# Questions and Answers on a Minibinder for a 4Fe-4S Ferredoxin

The target is a 4Fe-4S ferredoxin from Candidatus Bathyarchaeota archaeon; the sequence shown may be one domain of it.

Target sequence: MTLSLLSLNVGSRRLVDSDLLVYGVCLAEECPEALKEASRERIPLGVCLEEHHMNVVGFKIATILKVAHPKSLAVLTVDGSPHCVQLHFAAEQARRLTDAKTELSHFVVEKGVLTQISSETIRLARHLSAIQKRLEGRTGA

Starting binder, the first reference: GEYEEYREYFLNLFEDLFENSEYFAEYSDDDAEYYADLFAYAFAEMGYYYNDESAYDALYDAFDGDYDAFMRFFVELFKNL

Backbone model:
Amino acid sequence: MTLSLLSLNVGSRRLVDSDLLVYGVCLAEECPEALKEASRERIPLGVCLEEHHMNVVGFKIATILKVAHPKSLAVLTVDGSPHCVQLHFAAEQARRLTDAKTELSHFVVEKGVLTQISSETIRLARHLSAIQKRLEGRTGA
Amino acid sequence: GEYEEYREYFLNLFEDLFENSEYFAEYSDDDAEYYADLFAYAFAEMGYYYNDESAYDALYDAFDGDYDAFMRFFVELFKNL
């Protein structure tokens, strides 16, 4: 049975010291093997990023972190989608604001390939000038 | 309908909390109403449509009943979403 992020009761004792995965539900159809791999040893929580405002999604993630204190939270999306990158941003902001000890990790899928993305990369992605400087350094021969 | 009454309950609650908060005393009426609506929207969605009825009480406990800390936390979250 696949649990929904937004329907999860934040007071559930199963969340204490748990390992969670929040993922875009389209992955179940598009990238089932990557979803299966990322779901290993984690409680998968699906969310439809096209149907719900990120304010509600971000609110729920922050509430879970603040109330339930899970051991870890992994975020999995399809690479290249603007809505999906917002999920990664929301999780980073929620972790920062809660000052949670929850271990946060990020994964993206492109063409069936699962890639782990560092929190530093996610935070950098909000800063176009820093990205521009890195690109200039790579080509500054 | 029943959802609108549920949401209006939280809207009135959060409007009162913003009006009586010293941390938000310098907010314009428009800004206070905007954030009160966001809080009401978030709680109405979680409680009414997704059956997470305990979320408000759980958050109240997590912030030790400090509504100003609670509101400052989520206002900052919403600003960056």
């Amino acid at each position: 049975m696949t649990l929904s992020l937004l329907s999860l009761n934040v007071g559930s004792r199963r969340l204490v010291d748990s390992d969670l995965l929040v993922y875009g539900v389209c992955l179940a159809e598009e990238c089932p093997e990557a979803l299966k791999e990322a779901s290993r040893e984690r409680i998968p929580l699906g969310v439809c990023l096209e149907e719900h405002h990120m304010n509600v999604v971000g609110f729920k993630i922050a509430t879970i972190l603040k109330v339930a204190h899970p051991k870890s939270l992994a975020v999995l999306t399809v690479d290249g989608s603007p809505h999906c990158v917002q999920l990664h941003f929301a999780a980073e902001q929620a972790r920062r604001l809660t000052d949670a000890k929850t271990e946060l990790s990020h994964f993206v899928v492109e063409k069936g390939v699962l890639t782990q993305i560092s929190s530093e990369t996610i935070r950098l992605a909000r800063h176009l000038s820093a990205i521009q400087k890195r690109l200039e350094g790579r080509t500054g021969a | 309908g029943e959802y609108e009454e549920y949401r209006e309950y939280f809207l009135n609650l959060f409007e009162d909390l913003f009006e009586n908060s010293e941390y938000f005393a310098e907010y314009s009426d428009d800004d206070a109403e905007y954030y009160a609506d966001l809080f009401a929207y978030a709680f109405a969605e979680m409680g009414y449509y997704y059956n997470d009825e305990s979320a408000y009480d759980a958050l109240y406990d997590a912030f030790d009943g400090d509504y100003d800390a609670f509101m400052r936390f989520f206002v900052e979250l919403f600003k960056n979403l």

Every structure here is a computed model, and every change in binding is a computational model's score of a predicted interface, not a laboratory measurement.

## 1. G47I/A58L/L77F

Three swaps arrive together in the binder. G47, in helix 2, has no steady contact with the target. A58, in helix 3, packs against the target's V67. L77, in helix 4, packs against the target's Q93 and L97. Would one anticipate the G47I/A58L/L77F mutant to bind the target less well than the reference?

Prediction: No; better binding is anticipated, and this mutant becomes the new reference.

In the model, L58 keeps V67 and adds the target's V10. F77 spreads over G58, F59, A62, Q93, A94 and L97 of the target, and its backbone hydrogen-bonds to Q93. I47 still touches nothing steadily. Larger hydrophobic side chains at 58 and 77 probably bury more of the target's surface, but with three swaps made at once, none can be given the credit alone.

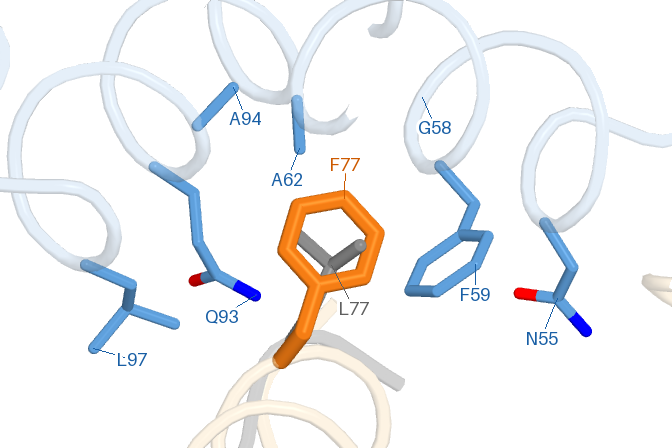
Close-up of L77F, with the old side chain in gray, the new one in orange and the target's N55, G58, F59, A62, Q93, A94 and L97 in blue. These views use one predicted model apiece and draw its polar contacts as dashes; the discussion ignores those that don't recur across predictions.

## 2. F70M

F70 sits in helix 4 of the binder and makes no steady contact with the target. I would like to ask, if you don't mind, whether the F70M swap is predicted to be bad news for the binding of the binder.

Prediction: No, neither good nor bad; the mutant scores about the same, and the reference stays as it was.

M70 makes no steady contact with the target either. The one change nearby is a backbone hydrogen bond from the binder's E76 to the target's Q93. A likely reason for the flat result is that one hydrophobic side chain replaces another at a spot away from the target.

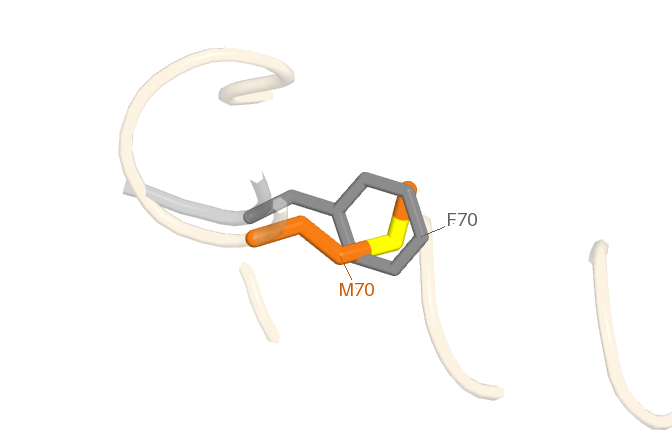
Close-up of F70M, with no target residue near enough to be drawn.

## 3. M46V

M46, in helix 2 of the binder, packs against the target's F59 and K60. I hope you don't mind my asking, but is M46V predicted to reduce how well the binder holds onto the target?

Prediction: Yes, the hold is reduced, and the reference is kept.

V46 only grazes the target's V56, and the contacts with F59 and K60 are gone. Valine is hydrophobic, as methionine is, but shorter, so the likely reason is reach: the side chain no longer extends to F59.

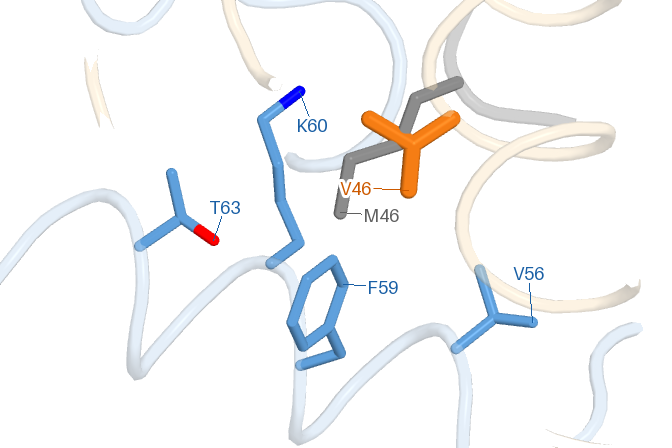
Close-up of M46V, with the target's V56, F59, K60 and T63.

## 4. A62P

A62 lies in helix 3 of the binder and packs against the target's K66. True or false: the A62P mutant is predicted to bind the target less tightly than the reference does.

Prediction: True; it binds far less tightly, and the reference is unchanged.

The model no longer places the binder on the target with any confidence, so there are no new contacts to read for P62. Proline lacks the backbone N–H that a helix normally uses for hydrogen bonding, and it tends to disrupt helices. The probable harm is therefore to helix 3 itself, which also carries L58 and L59, rather than to the single contact with K66.

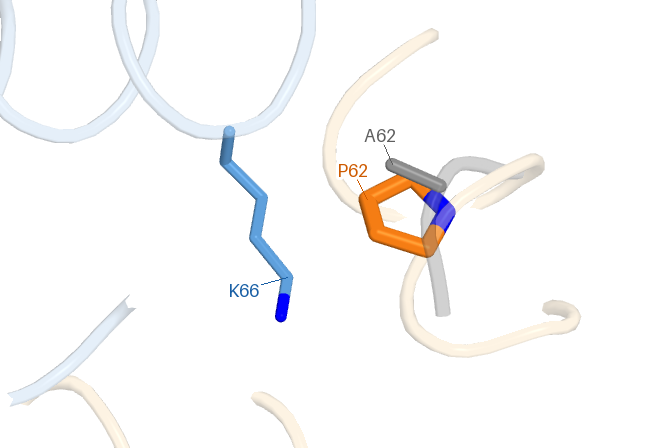
Close-up of A62P, with the target's K66.

## 5. L59Q/F73M/F78S

Again three swaps come together. The binder's L59, in helix 3, packs against the target's F59, T63, K66 and V67. F73, in helix 4, packs against the target's F59, L97 and T98. F78, also in helix 4, packs against the target's N55 and F59. Give a predicted verdict on L59Q/F73M/F78S: tighter, looser, or same binding?

Prediction: Looser, by a large margin; the reference remains in place.

The model finds no placement it trusts, so the new side chains have no dependable contacts to describe. Two of the three swaps put a polar side chain where a hydrophobic one met the target, which plausibly weakens the greasy core of the interface. The trial cannot say which swap does the most damage.

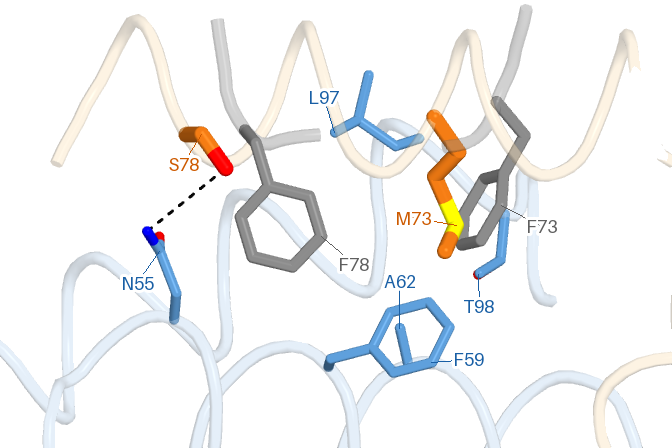
Close-up of F73M and F78S, with the target's N55, F59, A62, L97 and T98.

## 6. F73L

Here one of those positions is changed alone. F73, in helix 4 of the binder, packs against the target's F59, L97 and T98. Is binding predicted to be better after F73L, or not?

Prediction: Not better; essentially unchanged, so the reference stands.

L73 keeps L97 and T98 but gives up F59. Around it, the contacts reshuffle: the binder's F39 and A42 now pack against the target's F59, and F74 gains A62, while F77 loses both F59 and A62. Leucine is smaller than phenylalanine but still hydrophobic, which may be why neighbors can make up the difference.

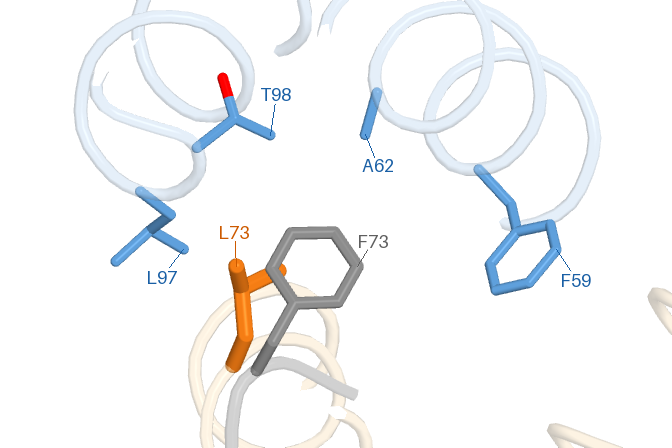
Close-up of F73L, with the target's F59, A62, L97 and T98.

## 7. A42N

A42, in helix 2 of the binder, makes only a marginal contact with the target's F59. Would one anticipate the A42N mutant to bind the target less well than the reference?

Prediction: No; better binding is anticipated, and A42N is carried forward into the new reference.

N42 packs against both V56 and F59 of the target. Asparagine is larger than alanine, so it can cover more of this surface, and that added contact is the likely source of the gain. No hydrogen bond to the target appears, so the benefit should not be put down to one.

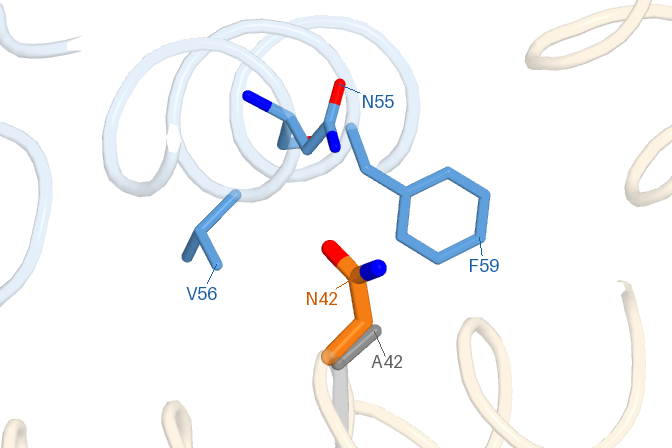
Close-up of A42N, with the target's N55, V56 and F59.

## 8. S21A

S21 is in a loop of the binder and has no steady contact with the target. I would like to ask, if I may, whether S21A is predicted to be bad news for the binding of the binder.

Prediction: No, neither good nor bad; binding is about the same, and the reference is not replaced.

A21 touches nothing on the target, and no other contact shifts. Removing a small hydroxyl far from the interface probably leaves the binding surface as it was.

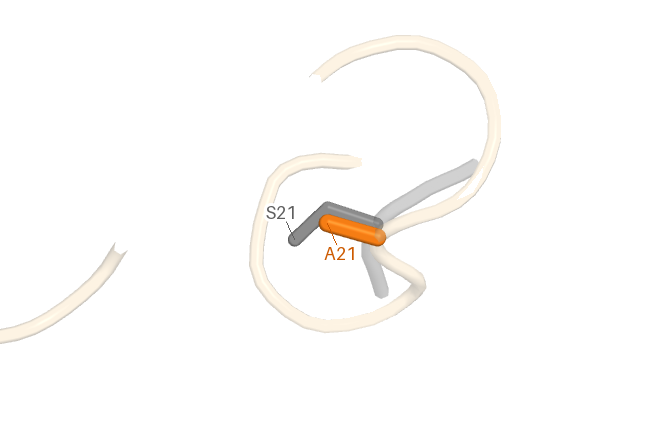
Close-up of S21A, with no target residue near enough to be drawn.

## 9. A55I

A55, near the start of helix 3 in the binder, just brushes the target's V10 and T63. I hope you don't mind another question: is A55I predicted to reduce how well the binder holds onto the target?

Prediction: No, the hold becomes firmer, and the mutant takes over as the reference.

I55 packs properly against both V10 and T63, and the binder's Y50 also gains a contact with the target's S7. Isoleucine is a larger hydrophobic side chain than alanine, so it likely fills space that alanine leaves open beside V10 and T63.

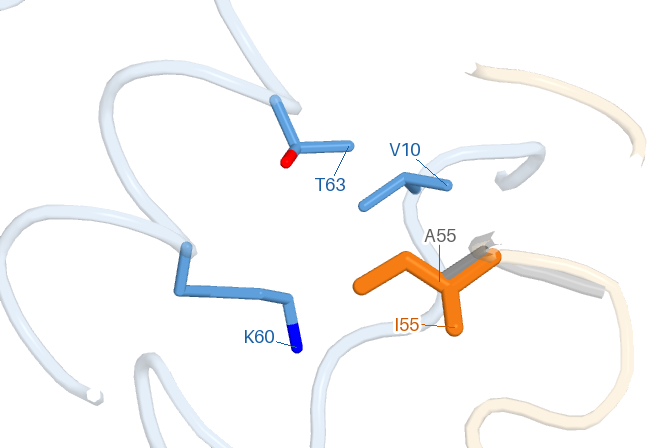
Close-up of A55I, with the target's V10, K60 and T63.

## 10. L59H

The binder's L59, in helix 3, packs against the target's F59, T63, K66 and V67. True or false: the L59H mutant is predicted to bind the target less tightly than the reference does.

Prediction: True; it binds far less tightly, and L59 stays in the reference.

H59 still packs against F59 and T63, and it even gains a hydrogen bond to T63. It loses K66 and V67, however, and elsewhere the binder's Y50 no longer packs against the target's H52. The likely lesson is that one polar contact does not repay the loss of a hydrophobic side chain at this position.

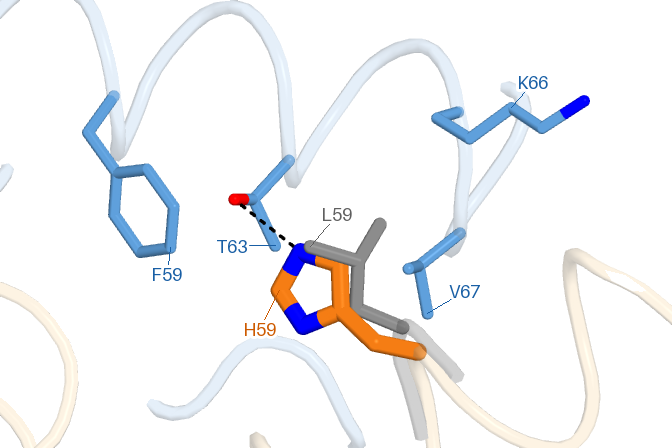
Close-up of L59H, with the target's F59, T63, K66 and V67.

## 11. F77Y

F77, in helix 4 of the binder, packs against the target's G58, F59, A62, Q93, A94 and L97, and its backbone hydrogen-bonds to Q93. Give a predicted verdict on F77Y: tighter, looser, or same binding?

Prediction: Tighter; F77Y joins the reference.

Y77 keeps its packing against G58, A62, Q93, A94 and L97, and its side chain forms hydrogen bonds to the backbone of the target's G58 and A90. It gives up the contact with F59 and its own backbone hydrogen bond to Q93, and the binder's M46 loses K60. Tyrosine keeps the aromatic ring and adds a hydroxyl, so the new polar contacts probably outweigh those losses.

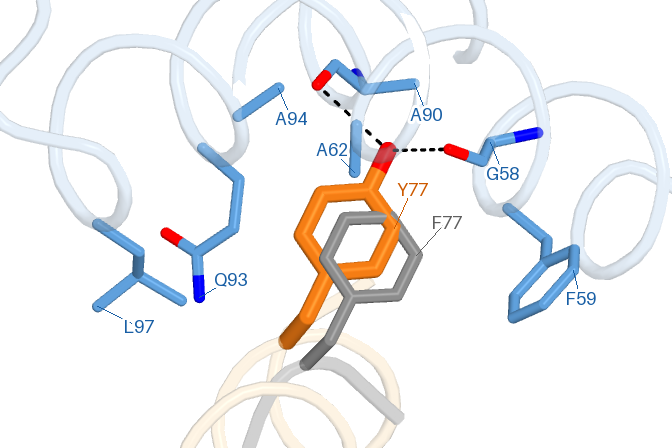
Close-up of F77Y, with the target's G58, F59, A62, A90, Q93, A94 and L97.

## 12. M46E

In the present reference, the binder's M46 in helix 2 packs against the target's F59. Is binding predicted to be better after M46E, or not?

Prediction: Not better; it is far worse, and the reference keeps M46.

E46 forms a salt bridge with the target's K60, an apparently sensible pairing of opposite charges, but it no longer packs against F59. The binder's L81 also loses the target's M54. Glutamate is charged and poorly suited to a hydrophobic surface, so the salt bridge likely fails to pay for the lost contact with F59.

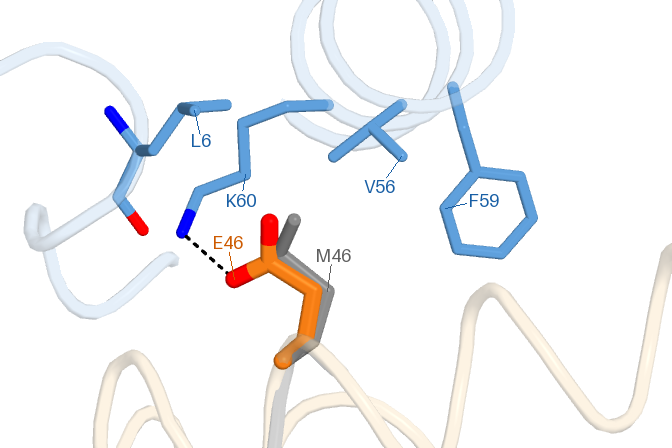
Close-up of M46E, with the target's L6, V56, F59 and K60.

## 13. D16Y

D16 is in helix 1 of the binder, with no steady contact with the target. Would one anticipate the D16Y mutant to bind the target less well than the reference?

Prediction: Yes, weaker binding is anticipated, and the swap is not kept.

Y16 does not touch the target either. Elsewhere, the binder's M46 gains L6, V56 and K60 of the target, while L81 loses M54. That is more contact gained than lost, so the contacts do not explain the weaker result.

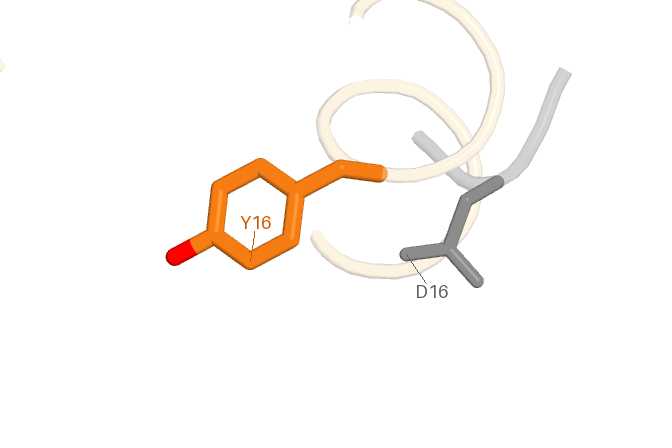
Close-up of D16Y, with no target residue near enough to be drawn.

## 14. F70M, in the newer reference

This swap returns in a binder that now also carries A42N, A55I and F77Y. F70, in helix 4, still has no steady contact with the target. May I ask whether F70M is predicted to be bad news for the binding this time?

Prediction: No, neither good nor bad; binding is again about the same, and the reference is retained.

M70 remains clear of the target. The binder's F74 loses its contact with the target's A62, and E76 loses its backbone hydrogen bond to Q93, yet the score hardly moves. The same result in two backgrounds suggests that position 70 tolerates either hydrophobic side chain.

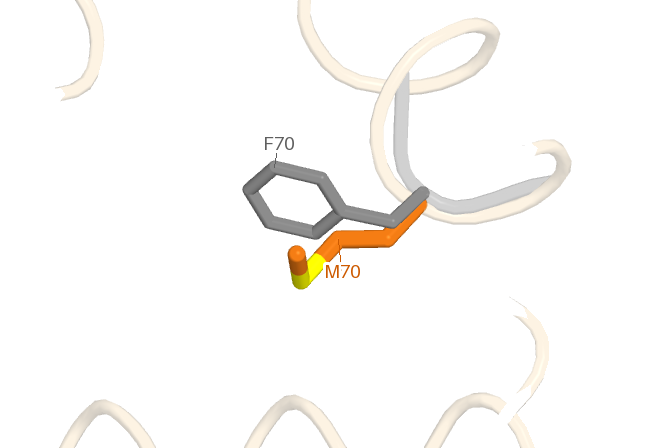
Close-up of F70M in the newer reference, with no target residue near enough to be drawn.

## 15. L81N

L81, the last residue of the binder, lies in a loop and packs against the target's M54, N55 and A90. I hope one more question is welcome: is L81N predicted to reduce how well the binder holds onto the target?

Prediction: Yes, the hold is greatly reduced, and L81 remains in the reference.

N81 makes only slight contact with the target's A90 and Q93. Other binder residues lose contacts too: L38 with N55, Y50 with S7, and F74 with A62. Asparagine is polar where leucine is hydrophobic, which probably costs the packing against M54 and A90.

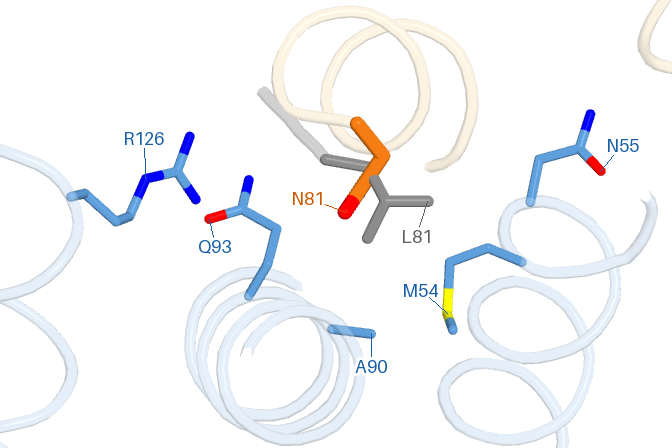
Close-up of L81N, with the target's M54, N55, A90, Q93 and R126.

## 16. E8D

E8, in helix 1 of the binder, makes no steady contact with the target. True or false: the E8D mutant is predicted to bind the target less tightly than the reference does.

Prediction: True; it binds less tightly, and E8 is kept.

D8 makes no contact either. The binder's E76, in helix 4, loses its salt bridge with the target's R96, which may account for some of the drop. How a swap that keeps the charge and shortens the side chain at position 8 would cause this is not clear from the contacts.

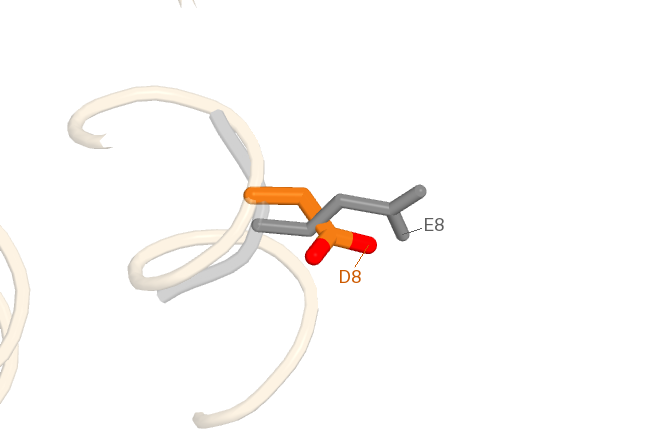
Close-up of E8D, with no target residue near enough to be drawn.

## The best design

The best design is the reference set in trial 11: the starting binder with A42N, G47I, A55I, A58L and F77Y. Its predicted binding is far better than the start's, and its modelled interface is confident.

Final binder: GEYEEYREYFLNLFEDLFENSEYFAEYSDDDAEYYADLFAYNFAEMIYYYNDESIYDLLYDAFDGDYDAFMRFFVEYFKNL

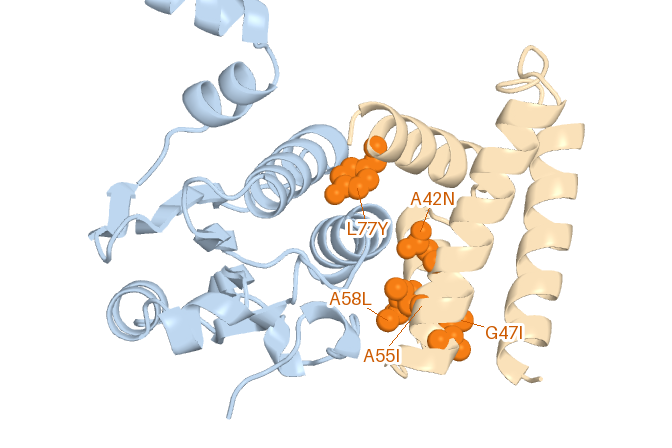
The whole final complex, with the target in pale blue, the binder in pale orange and the side chains that differ from the start as orange spheres.

## What does this target want from a binder?

The predictions favor a mostly hydrophobic face, built from helices 2, 3 and 4 of the binder, that covers the target's F59 and its surroundings.

In helix 2, position 46 wants a long, uncharged hydrophobic side chain: methionine outscores both valine and glutamate, even though glutamate finds a salt bridge with K60. Position 42 favors asparagine over alanine.

In helix 3, position 59 wants leucine. Histidine alone is far worse, and glutamine appears only in a triple mutant that fails badly. Position 55 favors isoleucine over alanine, against V10 and T63. Leucine at 58 looks suitable, but it was tested only alongside two other swaps. Proline at 62 is to be avoided.

In helix 4, position 77 favors an aromatic ring with a hydroxyl, since tyrosine outscores phenylalanine. Position 73 accepts phenylalanine or leucine. Serine at 78 is suspect but was never tested alone. At the chain's end, position 81 wants leucine rather than asparagine.

Some modelled contacts were never tested by a swap, such as the binder's D52 with K60 and Y50 with H52, so their importance remains open.

Away from the interface, swaps at 21 and 70 change little, yet D16Y and E8D both weaken the predicted binding. Distance from the target is therefore no guarantee that a change is harmless. Above all, the predictions warn against trading hydrophobic packing for a single polar contact; a polar group helps most clearly at 77, where the aromatic ring stays in place.